# Designing a minibinder against TrbM

A leucine on one of the target's helices lies at the centre of this site, touched by both binding helices of the starting 67-residue minibinder. The target is conjugal transfer protein TrbM from Morganellaceae, possibly a single domain of it.

Target sequence: MNRLLFTLFTMLTGLSFYASAEDELTGDTKLACEAILCLSTNTRPTECAPSIRKFFSIHASKPWKTIQERKKFLSLCPSSKDKGMPEYKDLLANNAEKCSPDELNRYLFERKTRRVNNKQVFYYRISNKLPSYCDVFYNHEYNDSKPRYVGSDEWIESYLWENNKGQYGHWK

Starting binder: MSRRRRFLRKFIDLYMENFPRDDSERDLFEELLEEIDNDDDDDDDDDDDDDYIRRLLQIFRLGAEEQ

This is the structural model for those sequences.
Amino acid sequence: MNRLLFTLFTMLTGLSFYASAEDELTGDTKLACEAILCLSTNTRPTECAPSIRKFFSIHASKPWKTIQERKKFLSLCPSSKDKGMPEYKDLLANNAEKCSPDELNRYLFERKTRRVNNKQVFYYRISNKLPSYCDVFYNHEYNDSKPRYVGSDEWIESYLWENNKGQYGHWK
Amino acid sequence: MSRRRRFLRKFIDLYMENFPRDDSERDLFEELLEEIDNDDDDDDDDDDDDDYIRRLLQIFRLGAEEQ
């Protein structure tokens, strides 16, 4: 009984979102304004889901075109009274995805090798050092979504890494 | 505290620029800011951060629905 009600609520929310995407510039303006806030926090209530989905659903043929289209989407939310907000929208479009914990864990993945007992051994880790463009983004006064590094940045043999299922240092 | 207030004020100003309809919505936003100012030390409870974001979005959506 509760599962059916939960499923219907989710479906109705999803259907409303799709209908809005087909037809309403005002609907996209609302989503853009919500996205600017929701992308700026790491605690995202369920009310954030439609705007977050809309932003990350934007994909173009080239990465730089994706950034341009995302910036165009965020620019649907007027910000004429705050000269800092246009810069911040640009930071969101450039960095919200690539500075996310999942992308940091992929991008900051490192490998090295050493010779041990005449055999080549591979070691893995995820770096605990943010790229400088992520530091600029997360330290911005309009941003409150900075991730945490959990665990140690210790190098781990590739065999142990592959069998450790996330017991290594990582961003979250 | 002043960082959180400045953060919220920025987004309240953004939202008021987009969908301002009446003074009651402004009063709701200002009431939220007063609650943040009176809240001394909730930093040990992560659920409070979720709450003020949710409340901000709910107030914004009231204005957007009054078309």
């Amino acid at each position: 009984m509760n599962r059916l009600l939960f499923t219907l609520f989710t479906m109705l929310t999803g259907l409303s979102f799709y209908a809005s995407a087909e037809d309403e510039l005002t609907g996209d303006t609302k989503l853009a304004c919500e996205a600017i806030l929701c992308l700026s926090t790491n605690t995202r209530p369920t009310e954030c889901a439609p705007s977050i989905r809309k932003f990350f659903s934007i994909h173009a043929s080239k990465p730089w075109k994706t950034i341009q289209e995302r910036k165009k989407f965020l620019s649907l939310c007027p910000s004429s009274k705050d000269k800092g907000m246009p810069e911040y929208k640009d930071l969101l479009a450039n960095n919200a995805e690539k500075c996310s914990p999942d992308e940091l864990n992929r991008y900051l993945f490192e490998r090295k090798t050493r010779r041990v007992n005449n055999k080549q051994v591979f070691y893995y880790r995820i770096s605990n050092k943010l790229p400088s463009y992520c530091d600029v983004f997360y330290n911005h006064e309009y941003n409150d979504s900075k991730p945490r590094y959990v665990g140690s940045d210790e190098w781990i043999e590739s065999y142990l890494w592959e069998n450790n299922k996330g017991q290594y240092g990582h961003w979250k | 505290m002043s960082r959180r207030r400045r953060f919220l004020r920025k987004f309240i100003d953004l939202y008021m620029e987009n969908f301002p309809r009446d003074d009651s919505e402004r009063d709701l936003f200002e009431e939220l800011l007063e609650e943040i100012d009176n809240d001394d030390d909730d930093d040990d409870d992560d659920d409070d951060d979720d709450d003020y974001i949710r409340r901000l979005l709910q107030i914004f959506r009231l204005g957007a629905e009054e078309q």

That leucine is L37. Binder helix 1 runs past it between the target's loops around S79 and Y142, while helix 3 covers the target from K30 to E47. Every complex here is a computed model, and every binding outcome is a prediction, not a measurement. Each candidate is made from, and compared with, the incumbent, the best design so far.

## 1. E17P/R61L

With E17P/R61L, the modelled interface deteriorates sharply, and no reliable pose emerges. Binder E17 hydrogen-bonds to target S80 and the K81 backbone, while R61 forms a salt bridge with target E34 and bonds to the E47 backbone. Proline tends to break helices and leucine cannot make polar bonds, so either could be responsible.

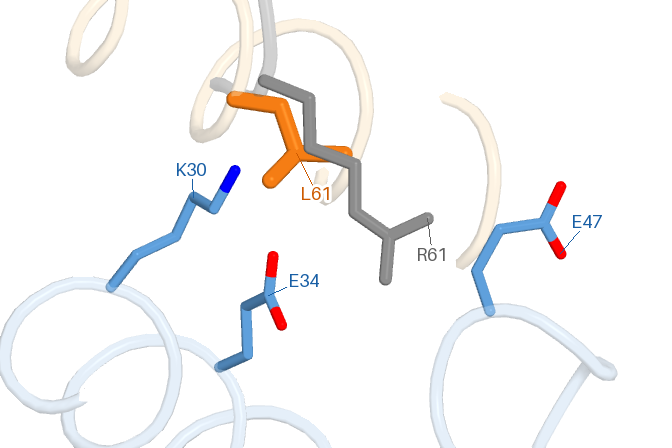
R61L near target K30, E34 and E47, with the old side chain gray, the new one orange and target residues blue. In every panel, a dashed line is a polar contact in that particular model; the description keeps to bonds found in a majority of the models.

## 2. R54E/R61F

The predicted effect of R54E/R61F is strongly negative, leaving the binder's placement uncertain. Both helix 3 arginines lie against target E47. Removing their charges and adding a glutamate plausibly repels this acidic patch, and phenylalanine cannot replace the salt bridge to target E34.

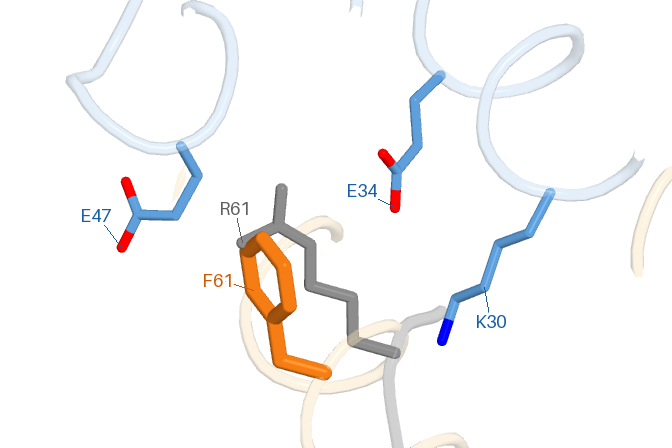
R61F beside target K30, E34 and E47.

## 3. K10W/L57D

K10W/L57D comes out far behind in the prediction, without a dependable pose. Binder K10 rests on target Y142, and L57 nestles among target E34, L37, C38 and E47. Burying an aspartate between glutamates is probably costly, though the tryptophan may contribute.

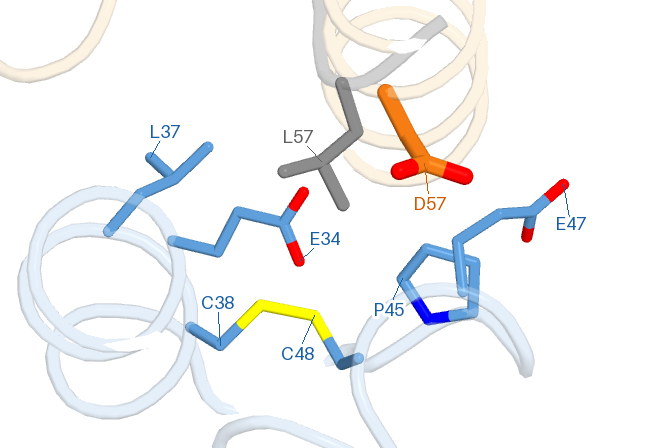
L57D laid onto the earlier design's pose, among target E34, L37, C38 and E47.

## 4. F19W

F19W has a negative predicted effect. This binder loop residue goes from grazing target T29 and K30 to packing on K30. Meanwhile binder F60 loses K30, and N18 loses its bond to the target's P78 backbone, suggesting that the larger ring displaces its neighbours.

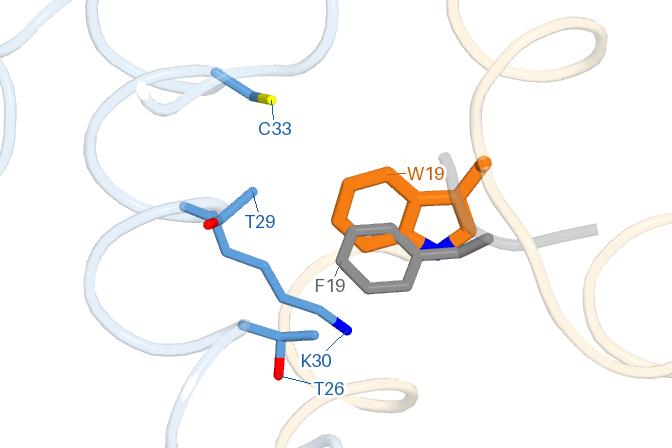
F19W near target T29, K30 and C33.

## 5. R3L/D50N

The modelled interface deteriorates with R3L/D50N. Binder position 3 trades a hydrogen bond to the target's N143 backbone for packing on E141. N50 settles against target T43 and P45, which aspartate only brushes, and binder N18 loses its bond to target P78. The lost hydrogen bonds may outweigh the added packing.

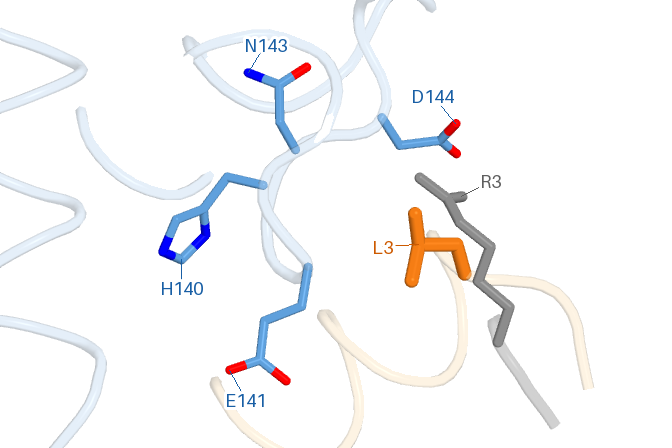
R3L beside target E141, N143 and D144.

## 6. D50R

D50R comes out far ahead in the prediction and becomes the incumbent. Where aspartate hardly reaches, arginine packs along target T43, R44 and P45, and binder D46 and D49 also meet T43, although N18 loses its bond to target P78. The longer side chain probably helps seat helix 3 on this loop, and its charge may ease repulsion within the binder's aspartate-rich stretch.

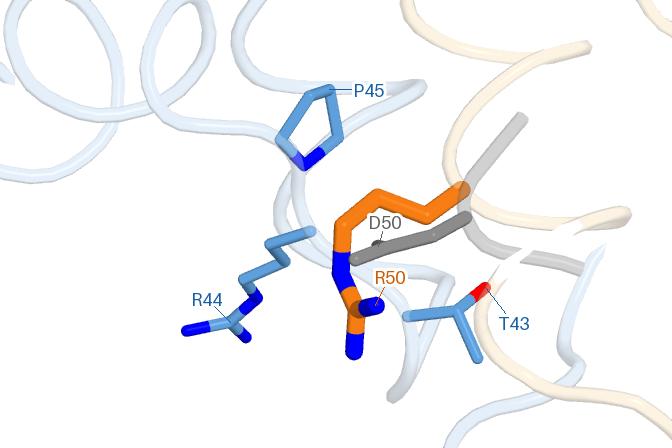
D50R against target T43, R44 and P45.

## 7. F11S/E17S

For F11S/E17S, the predicted effect is negative. Binder F11 fills the space among target I36, L37, S40, M85 and Y142, whereas serine only skims L37. Position 17 makes little contact before or after, so the emptied hydrophobic space is the likelier cause.

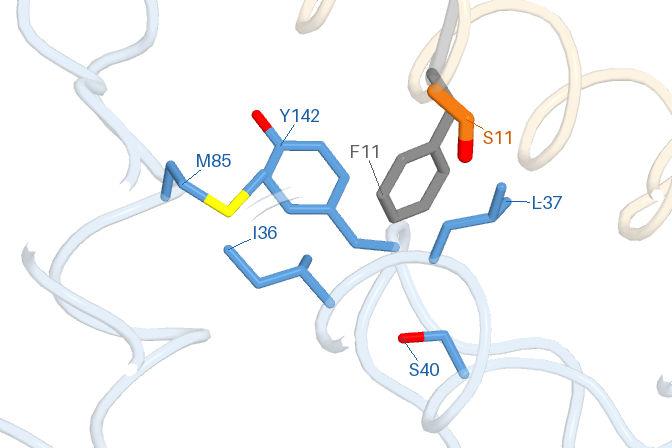
F11S among target I36, L37, S40, M85 and Y142.

## 8. F7H/F60Y

F7H/F60Y leaves the prediction essentially unchanged, so the incumbent stays. Histidine gives up binder F7's packing on target L37 and T41 but hydrogen-bonds to the backbones of S40 and Y142, perhaps an even exchange. Binder Y60 covers target K30, C33 and E34 just as phenylalanine does.

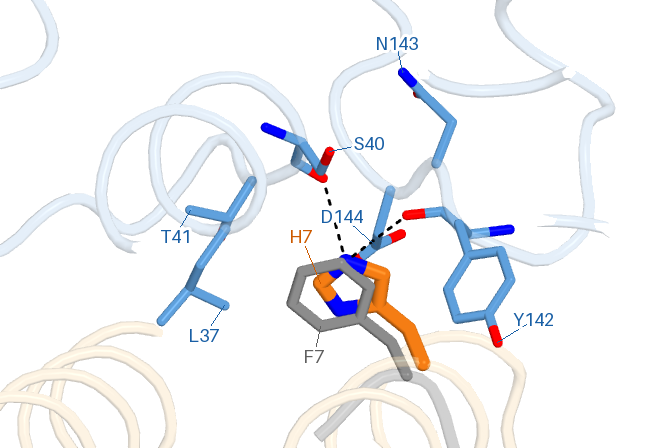
F7H near target L37, S40, T41 and Y142.

## 9. I53V/L57F

The modelled interface deteriorates badly under I53V/L57F, with no trustworthy pose. Binder I53 packs on target L37, T41 and P45, a helical turn from L57. Valine shortens that reach, while phenylalanine may crowd the hollow by target C38; their effects cannot be separated.

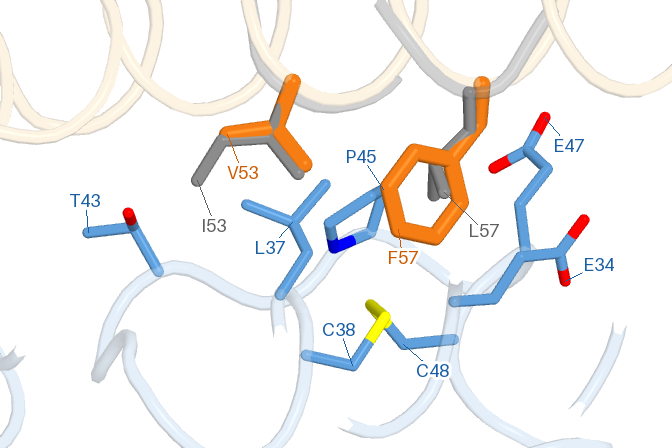
L57F and I53V laid onto the earlier design's pose, near target L37, C38, P45 and E47.

## 10. Y15F/F19H

Y15F/F19H draws level in the prediction and is not kept. Binder position 15 loses its hydrogen bond to the target's C33 backbone but packs on both C33 and L37. H19 lets go of target C33, C77 and P78, while binder L14 and E17 gain contacts along the target's C77–S80 loop, possibly compensating.

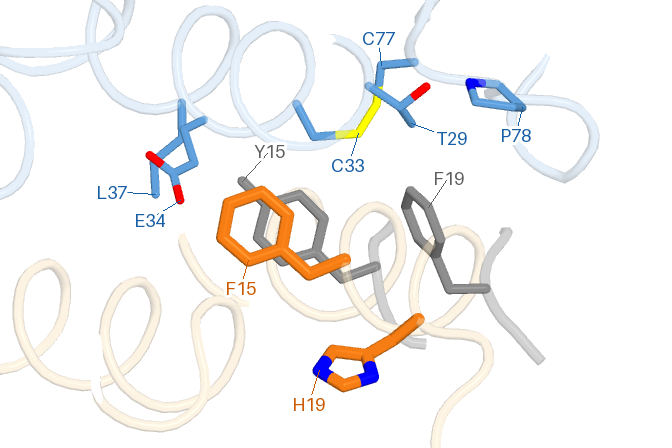
Y15F and F19H near target C33, L37, C77 and P78.

## 11. R3H/D46P

R3H/D46P makes no appreciable predicted difference. Binder H3 keeps arginine's bond to the target's N143 backbone, loses the one to Y138 and packs on D144. P46 draws back from target T43, a contact that appears dispensable.

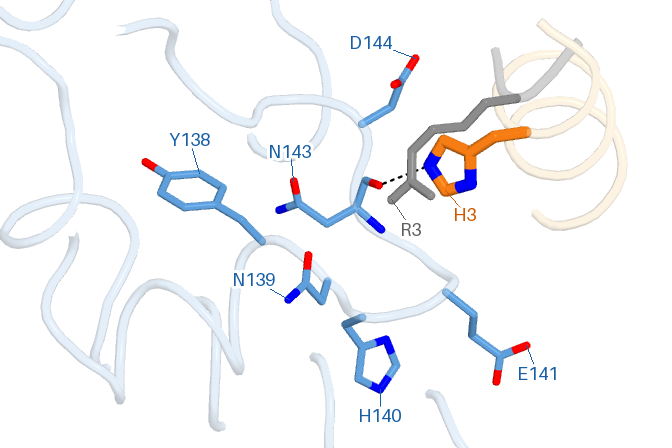
R3H beside target Y138, N143 and D144.

## 12. R54F

R54F falls far behind in the prediction. Phenylalanine packs on target P45 and E47 just as arginine does, and the only loss is binder K10's touch on target E141, so contacts hardly explain the drop. Positive charge near E47 may be what matters, consistent with candidate 2.

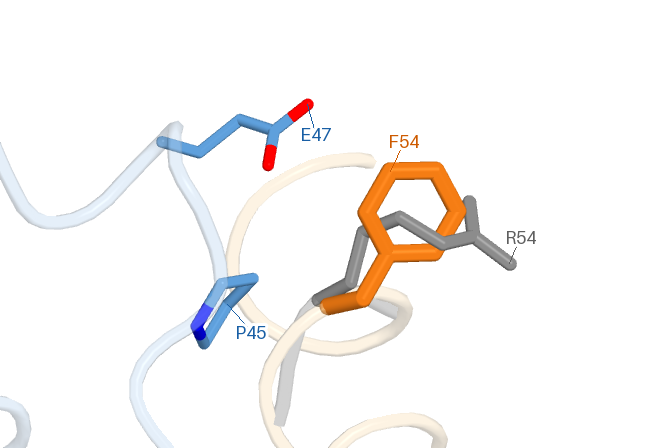
R54F against target P45 and E47.

## 13. D46L

The predicted effect of D46L is neutral. Leucine rests on target T43 as aspartate does, while binder Y15 slips off target L37. Together with the earlier proline, this suggests that position 46 tolerates varied chemistry.

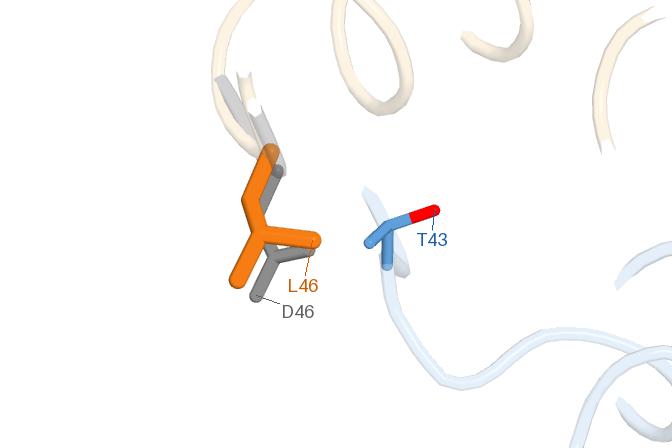
D46L beside target T43, with the old binder laid onto the new pose.

## 14. L57A

With L57A, the modelled interface deteriorates severely. Alanine still touches target E34 and E47 but no longer reaches L37 or C38, and binder F7 and F11 lose contacts with target T41 and Y142. New polar contacts elsewhere do not make up for it. This lone mutation points to leucine as a hydrophobic anchor.

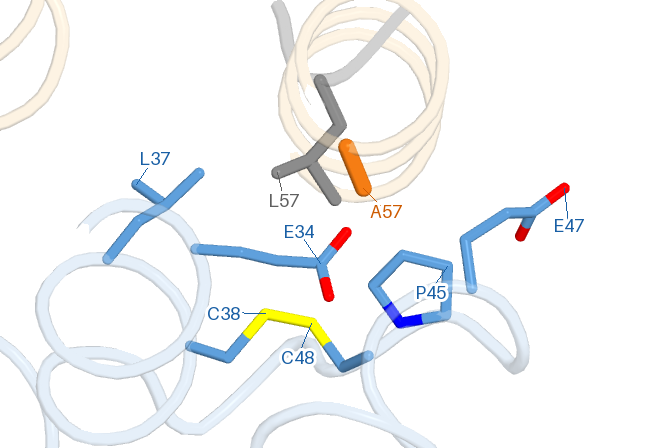
L57A among target E34, L37, C38 and E47.

## 15. L14F/L56F

L14F/L56F comes out about even in the prediction. Binder position 14 spreads from target M85 to reach C77, S79, D82 and Y142 as well, while position 56 stays on L37. Binder Y15 and N18 lose packing on target L37 and P78, so the added bulk may simply redistribute contact.

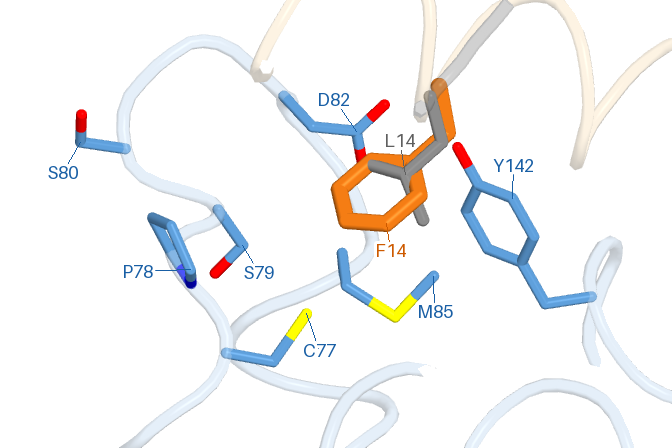
L14F among target C77, S79, D82, M85 and Y142.

## 16. K10W/L57Y

K10W/L57Y has a heavily negative predicted effect and yields no convincing pose. Tryptophan removes binder K10's salt bridge to target E141, and tyrosine is probably too large for L57's hollow. K10W appears only alongside changes at 57, so its own cost is unknown.

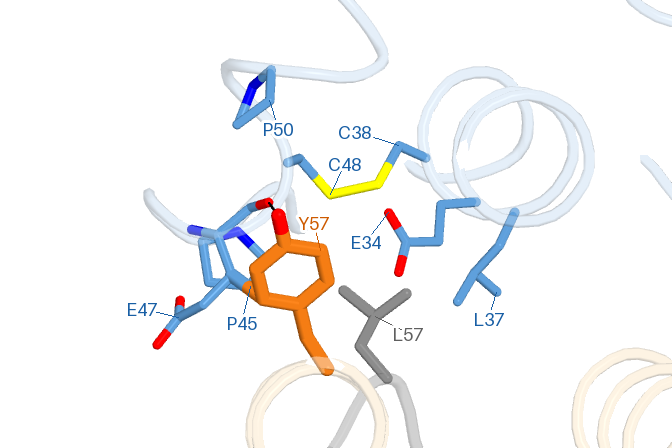
L57Y among target E34, L37, C38 and E47.

## 17. D49Q/F60Y

The modelled interface improves with D49Q/F60Y, making this the new incumbent. Binder Q49 keeps aspartate's contact with target T43 while shedding a negative charge. Y60 retains the packing on target K30, C33 and E34 and adds a hydrogen bond to the K30 backbone. F60Y also appears in the neutral candidate 8, without that bond, so neither mutation can claim the gain alone.

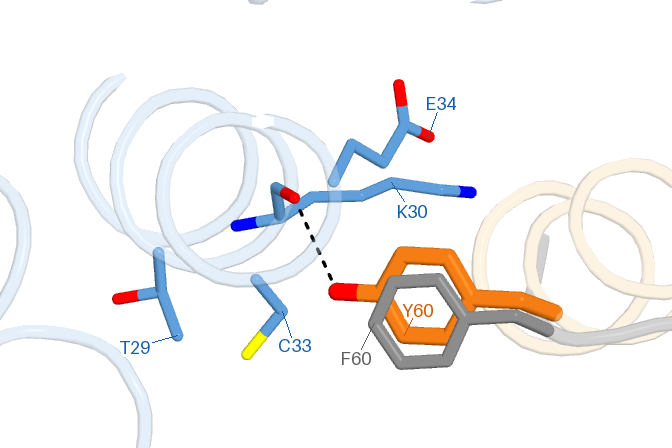
F60Y against target K30, C33 and E34.

## 18. K10R/E17K

K10R/E17K neither gains nor loses ground in the prediction and is set aside. Binder R10 keeps the salt bridge to target E141 and adds a bond to its backbone, but gives up lysine's bridge to D82. Binder K17 takes over D82, so the charge pairing seems merely rearranged.

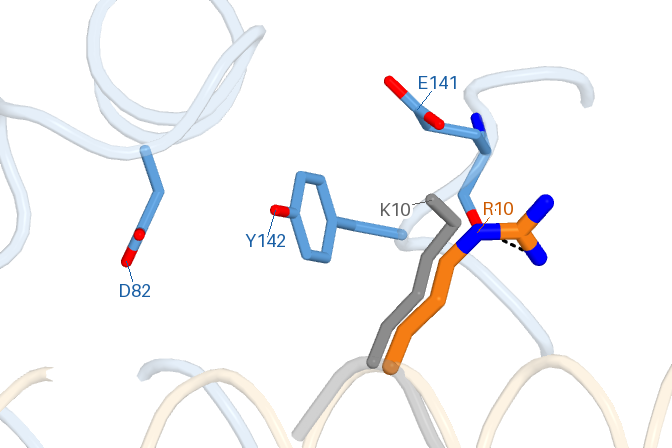
K10R near target D82, E141 and Y142.

## 19. F11Y/Y15F

F11Y/Y15F comes out ahead in the prediction and is carried forward. Binder Y11 still packs on target I36 and L37, and now hydrogen-bonds to S40 and the Y142 backbone. F15 exchanges its bond to the target's C33 backbone for packing on C33 and E34, keeping L37. The new hydroxyl at 11 is a plausible source of the gain, but it is never tested alone.

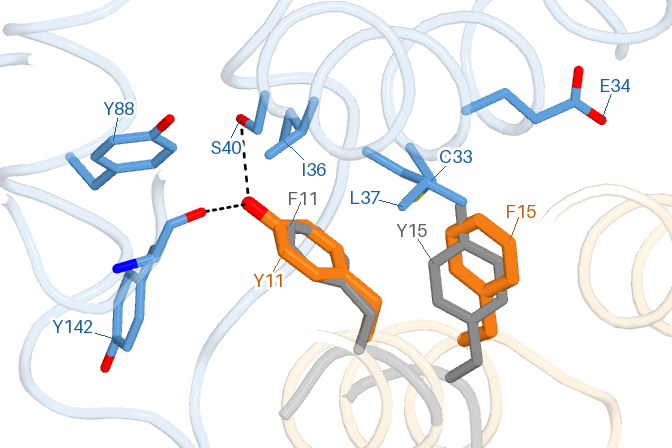
F11Y and Y15F near target C33, I36, L37, S40 and Y142.

## The resulting design

The best design overall is candidate 19, carrying F11Y/Y15F/D49Q/D50R/F60Y. Its interface is confidently modelled, and it is predicted to be far better than the start.

Final binder: MSRRRRFLRKYIDLFMENFPRDDSERDLFEELLEEIDNDDDDDDDDDDQRDYIRRLLQIYRLGAEEQ

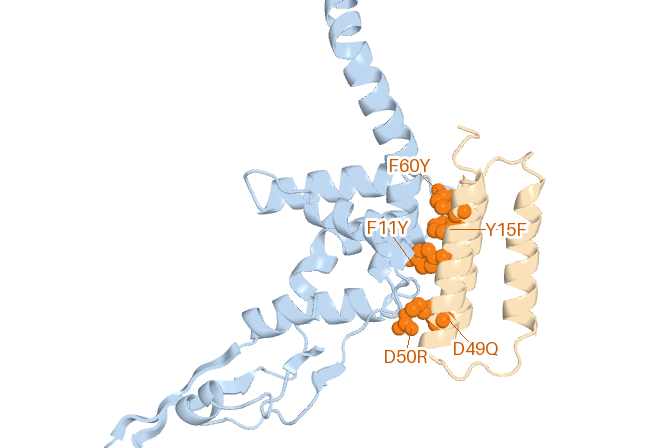
The whole final complex, with the target pale blue, the binder pale orange and side chains that differ from the start as orange spheres.

## What the target wants

The predictions favor a hydrophobic core around target L37, built from binder F7, Y11, F15, I53 and L57. Position 57 appears to need leucine's size and shape: alanine is very costly, as is every candidate with aspartate or an aromatic ring there. Position 11 suits an aromatic residue, ideally one whose hydroxyl reaches target S40 and the Y142 backbone.

Around the core, the predictions favor positive side chains: R54 and R61 facing target E47 and E34, R3 and K10 near target D144 and E141, and R50 along the target's T43–P45 loop. Binder Q49 and Y60 are favored as a pair, while position 46 looks permissive.

They argue against replacing the helix 3 arginines with hydrophobic or acidic residues, shrinking position 11, or putting tryptophan at 19. Extra contacts alone, as with F14, do not ensure better predicted binding.